The target is the coenzyme Q-binding protein COQ10 START domain-containing protein of Rhodococcus rhodnii.

Target sequence: MIWIRHSGVTAVPAPLAFEYVSDHWYVPDWMFGLSRFDPVGDVERGLGAKYAASLKLGPKVFEATVRTTEWTENELFVLETVDGFAHSSRWHFEAVSPDETRLNVEFGYGLPGGLAGKALGKLVEPMVGEAVRRTESELRTKLEARYYAD

Starting minibinder sequence: DKEKFEKLEKKAEEVIEKVKNSKNMSPEEKEELIKFIKDQLENAEKLYKELEEEAEENDDNDDGEDDLEALLFVVEVIIGFYEDLVEDISNQ

The predicted pose of the binder on its target:
Amino acid sequence: MIWIRHSGVTAVPAPLAFEYVSDHWYVPDWMFGLSRFDPVGDVERGLGAKYAASLKLGPKVFEATVRTTEWTENELFVLETVDGFAHSSRWHFEAVSPDETRLNVEFGYGLPGGLAGKALGKLVEPMVGEAVRRTESELRTKLEARYYAD
Amino acid sequence: DKEKFEKLEKKAEEVIEKVKNSKNMSPEEKEELIKFIKDQLENAEKLYKELEEEAEENDDNDDGEDDLEALLFVVEVIIGFYEDLVEDISNQ
Repeated sequence: MIWIRHSGVTAVPAPLAFEYVSDHWYVPDWMFGLSRFDPVGDVERGLGAKYAASLKLGPKVFEATVRTTEWTENELFVLETVDGFAHSSRWHFEAVSPDETRLNVEFGYGLPGGLAGKALGKLVEPMVGEAVRRTESELRTKLEARYYAD
Repeated sequence: DKEKFEKLEKKAEEVIEKVKNSKNMSPEEKEELIKFIKDQLENAEKLYKELEEEAEENDDNDDGEDDLEALLFVVEVIIGFYEDLVEDISNQ
């Protein structure tokens, strides 16, 4: 699995950032390329929650079912693919002050083709990095607009 | 081949560097950026077609077939990424 790491600070408290980022309802609003992120089964939030995700890159759609494999309220959650496109992401929320949160994201993806696919992932890595950067930028904009609009 | 993929990687890095500041661009600058990305999109589509034809000409027992399929996948992802960037920048 190939890993991209990104860190950014948002001007909202960690509990509010965590609540927004971990709420499946809002994920398509801020995640670059994502068109679907719907709960599957009875658990819609927290450890063990599963989501059906669709990532659209132009005409190409990548489907996956992911599960929350780690959950620490207001601090951390981890998603991992249980079916479909191989993905893992770690979302860590660090309170740097009462009104500021550092969001640390680790985004992992796999490519088909085994070893050859891993070697070729370097051609895609800068693009995934930019997608992650755009995601963080949009997330920060939406989150701060939500927190400070009222 | 190797030279074609190196050019693709170099152009992808150039696209990524240019789009980092797209929100601060004037409408004229955004239009030029979109044109640049669309030119790279066309080049990527030509490479995809060349690789697709090469994969069809190869023997099914060829060791290179897995490499060609991986390259086709990568180029297809790059094409989709460029299309999404164009749409995103157009809506800024």

All structures and binding effects described here are predicted by computation rather than measured in the laboratory.

## Mutant 1: Phe81Met

In helix 3 of the binder, Phe81 rests against the target's Phe32, Met127 and Glu130. Phe81Met is predicted to weaken binding. The mutant cannot be placed reliably on the target, so its contacts are unknown, but a flexible methionine probably substitutes poorly for the broad aromatic ring. The starting design remains the running best.

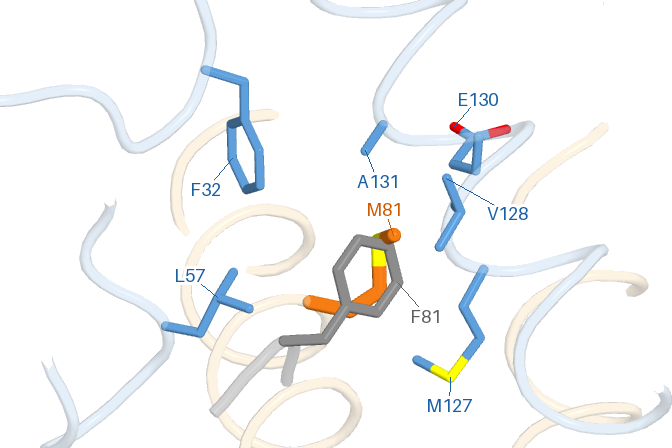
Phe81Met near target Phe32, Met127 and Glu130, with the old side chain in gray, the new one in orange and target residues in blue. These views use one predicted model apiece and draw its polar contacts as dashes; only those that persist from model to model count as bonds in the text.

## Mutant 2: Val77Phe

One helical turn away, binder Val77 touches target Phe62. The predicted consequence of Val77Phe is stronger binding, and this mutant becomes the running best. The ring reaches target Leu57, Val124 and Met127, suggesting that it fills hydrophobic space that valine leaves open. Elsewhere, binder Glu13 gains target Pro126, binder Phe73 trades target Pro112 for Phe85, and binder Val19 loses its contacts with target Glu130 and Arg134.

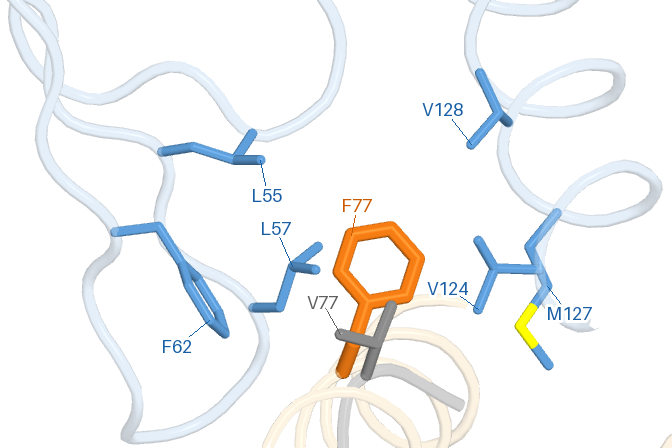
Val77Phe among target Leu57, Phe62, Val124 and Met127.

## Mutant 3: Lys2Leu

Lys2, at the start of binder helix 1, has no lasting contact with the target. Once Lys2Leu is introduced, the binder is expected to bind more tightly, and the replacement is kept. Leucine finds no stable partner either, so contacts do not explain the gain.

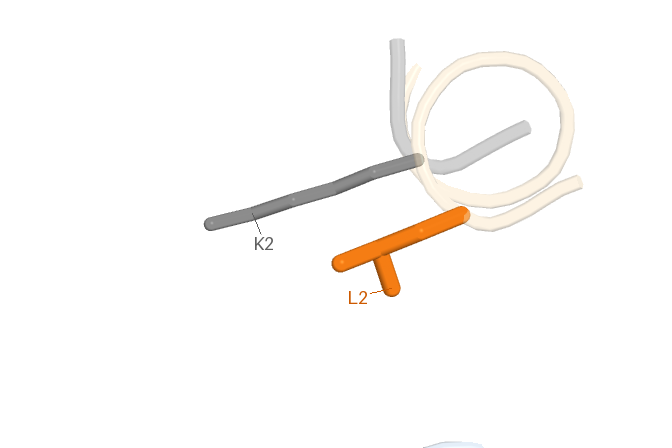
Lys2Leu, with no target residue near enough to draw.

## Mutant 4: Lys20Arg

Further along helix 1, binder Lys20 only grazes target Glu130 and Arg133. The Lys20Arg mutant is predicted to bind more tightly than the running best, and takes its place. Arginine forms a salt bridge with Glu130 and lies against Arg133. Its longer reach and flat guanidinium group plausibly gain enough to outweigh the nearby like charge.

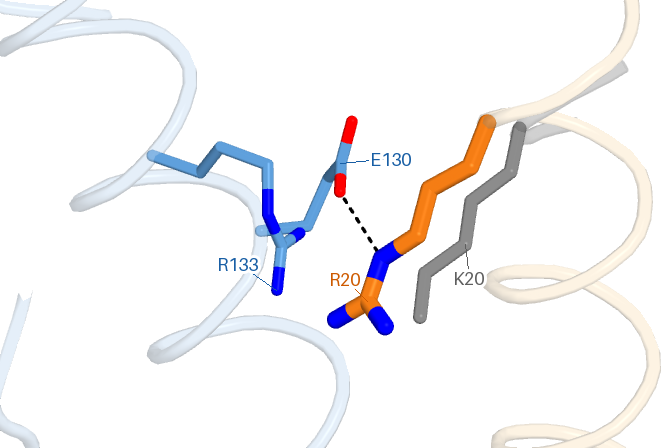
Lys20Arg beside target Glu130 and Arg133.

## Mutant 5: Leu72Ile

Leu72 lies in binder helix 3 without consistently touching the target. Leu72Ile leaves predicted binding essentially unchanged and is not carried forward. Isoleucine also stays out of the interface, which may be why this conservative exchange matters little.

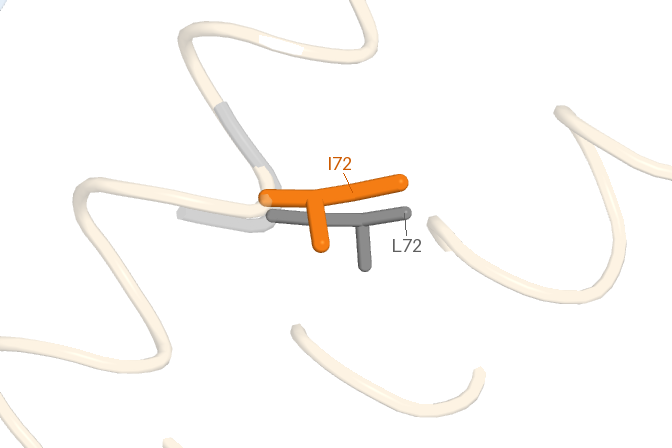
Leu72Ile, with no target residue in drawing range.

## Mutant 6: Asp88Tyr

Late in helix 3, binder Asp88 forms a salt bridge with target Arg134. The computed consequence of Asp88Tyr is weaker binding, so aspartate stays. Tyrosine makes no persistent target contact, and the binder adopts a different pose. The lost charge pair probably helps to position this end of the helix.

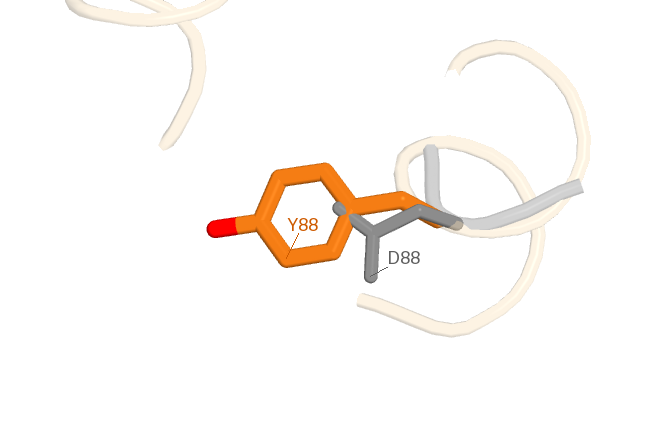
Asp88Tyr, with the old binder superimposed on the new pose and no target residue close enough to show.

## Mutant 7: Asp84Lys

Asp84 of binder helix 3 touches target Leu57 and hydrogen-bonds to the backbone of target Gly58. With Asp84Lys in place, the binder is predicted to bind more tightly, giving a new running best. Lysine gives up the hydrogen bond but lies against target Phe32 and Leu57, while binder Phe77 gains target Phe62. Its methylene chain may cover these hydrophobic residues while the amine stays solvated.

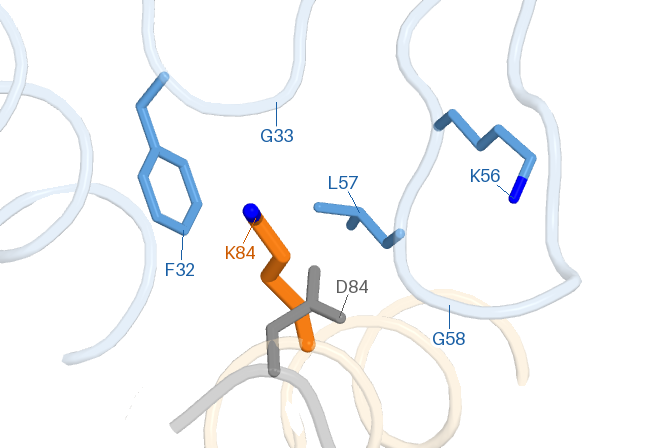
Asp84Lys near target Phe32, Leu57 and Gly58.

## Mutant 8: Glu9Met

In helix 1, binder Glu9 leans on target Leu123. The Glu9Met mutant is predicted to bind far less tightly than the running best and is discarded. Methionine touches target Val124 instead. Although binder Phe5, Val74 and Leu85 gain contacts, binder Glu13, Arg20 and Phe77 lose their packing against target Pro126, Arg133 and Phe62, respectively. The added hydrophobicity may thus disturb the fit of both helices.

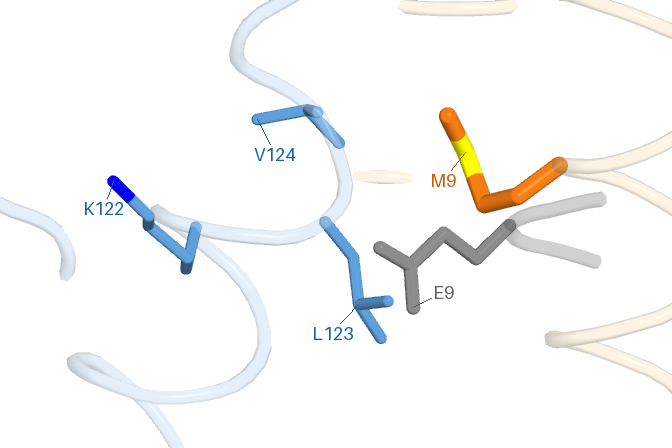
Glu9Met beside target Lys122, Leu123 and Val124.

## Mutant 9: Leu71Met

Leu71, early in binder helix 3, meets target Leu120. Leu71Met weakens modelled binding, so leucine is retained. Methionine still meets Leu120, and binder Phe5 and Ala12 gain contacts, but binder Phe81 loses target Leu57 and binder Tyr82 loses target Met127. Branched leucine may better support this aromatic packing further along the helix.

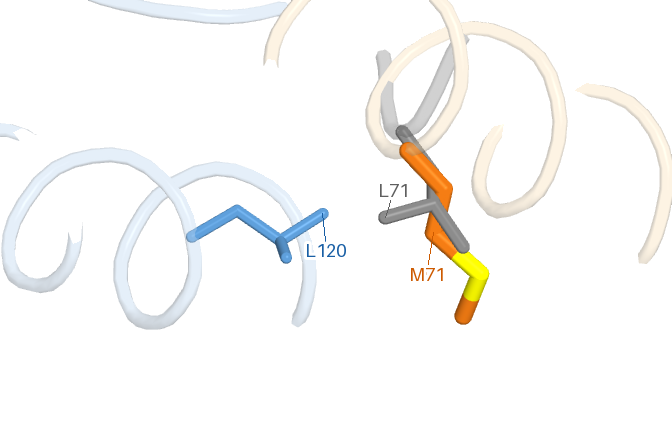
Leu71Met next to target Leu120.

## Mutant 10: Ile34Val

Ile34 belongs to binder helix 2 and has no stable target partner. The predicted result of Ile34Val is about the same binding, and the running best stands. Valine likewise stays clear of the target. Binder Arg20 stops packing against target Arg133, apparently at little cost.

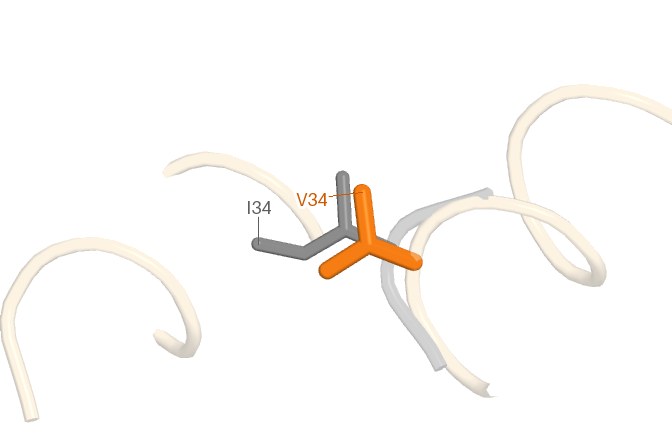
Ile34Val, with no target residue near enough to appear.

## Mutant 11: Glu76Ala

Glu76 of binder helix 3 lies against target Lys60 and Phe62. Once Glu76Ala is made, the binder is expected to bind more loosely, so glutamate is kept. Alanine touches target Leu57 and Phe62 in a shifted pose. Binder Ala12, Tyr48 and Asp66 gain contacts, whereas Arg20, Val74 and Phe77 lose some packing. A long acidic side chain beside target Lys60 may help hold the helix in register.

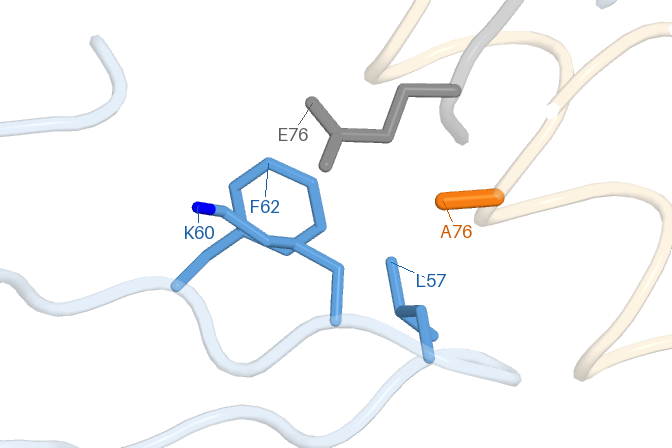
Glu76Ala near target Leu57, Lys60 and Phe62.

## Mutant 12: Arg20Tyr

Arg20 in binder helix 1 pairs with target Glu130 and rests against target Arg133. The Arg20Tyr mutant is computed to bind less tightly than the running best and is set aside. Tyrosine keeps the Arg133 contact and removes the like charge, but cannot form the salt bridge. Since lysine scarcely reaches Glu130, that bridge is the likely advantage of arginine over both.

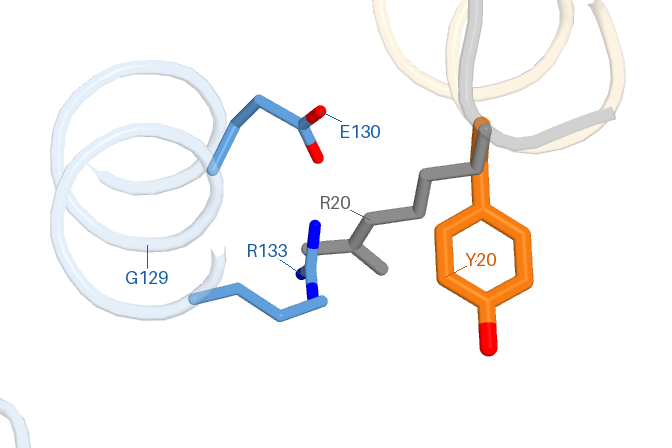
Arg20Tyr beside target Glu130 and Arg133.

## Mutant 13: Lys84Leu

Lys84 in binder helix 3 contacts target Phe32 and Leu57. Lys84Leu greatly weakens predicted binding, and lysine stays. Leucine touches the same residues, but binder Glu9 loses target Leu123, and binder Glu13 and Ile16 lose target Pro126. Binder Gln40 and Ala44 engage that stretch instead. Local contacts do not explain the loss, though the better results with both aspartate and lysine suggest that a charged tip matters here.

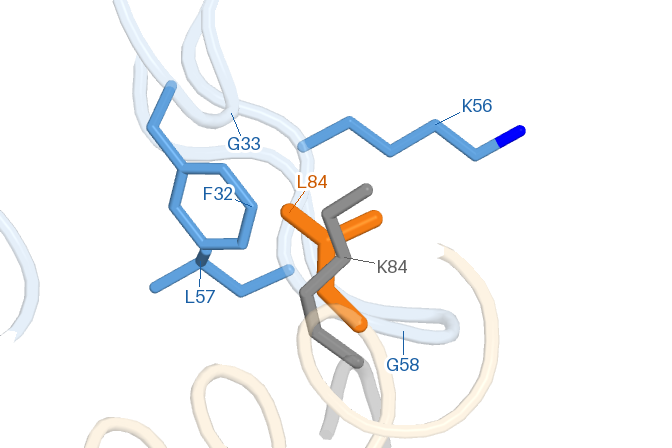
Lys84Leu near target Phe32, Leu57 and Gly58.

## Mutant 14: Gly80Ala

Gly80 of binder helix 3 makes only glancing contact with target Leu57, Gly58 and Lys60. The expected consequence of Gly80Ala is roughly preserved binding, and it is not adopted. The new methyl group meets target Leu57, Lys60 and Phe62, and binder Phe5 and Ala12 gain contacts. However, binder Phe77 loses target Met127 and binder Phe81 loses target Leu57, so gains and losses may cancel.

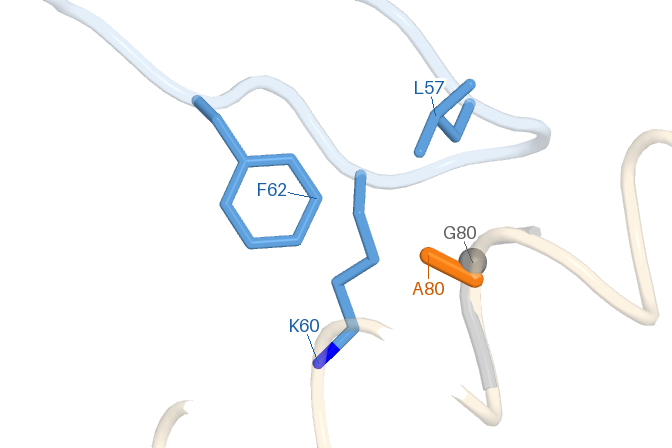
Gly80Ala among target Leu57, Lys60 and Phe62.

## Mutant 15: Phe5Leu

Early in helix 1, binder Phe5 just brushes target Leu123. With Phe5Leu introduced, the binder is predicted to bind much as before, and the running best is unchanged. Leucine settles against Leu123, but this contact is perhaps too peripheral to matter.

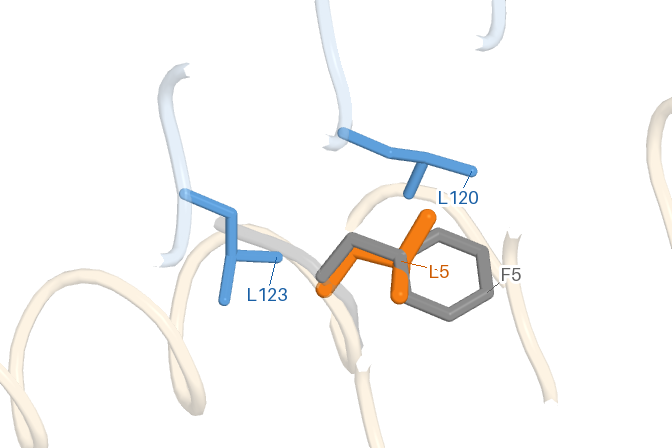
Phe5Leu beside target Leu120 and Leu123.

## What the target wants from a binder

The best design overall is Lys2Leu/Lys20Arg/Val77Phe/Asp84Lys. It is predicted to bind far better than the starting design, through a confidently modelled interface.

Final sequence: DLEKFEKLEKKAEEVIEKVRNSKNMSPEEKEELIKFIKDQLENAEKLYKELEEEAEENDDNDDGEDDLEALLFVVEFIIGFYEKLVEDISNQ

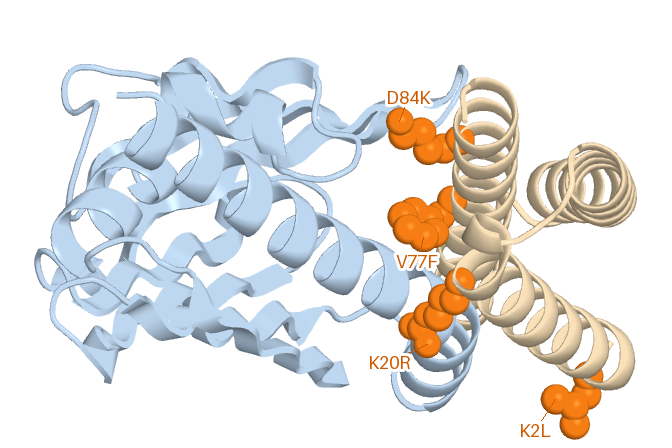
The final complex, with the target in pale blue, the binder in pale orange and side chains that differ from the start as orange spheres.

The predictions favor a hydrophobic face on binder helix 3, centered on aromatic rings at positions 77 and 81 that cover target Phe32, Leu57, Phe62, Val124, Met127 and Val128. Binder Leu71, Phe73, Val74, Ile78 and Tyr82 extend this face, while Glu9, Glu13 and Ile16 of helix 1 follow the target from Leu123 to Glu130.

Around this core, the predictions favor charged binder residues: Arg20 and Asp88 for salt bridges to target Glu130 and Arg134, and Glu9, Glu76 and Lys84 for side chains that pack while keeping a polar tip. Leucine is also preferred to lysine at position 2, for no evident interfacial reason. The changes to avoid, on this computed evidence, are methionine at 71 or 81 and the exchange of those charged residues for hydrophobic ones, even when new contacts appear.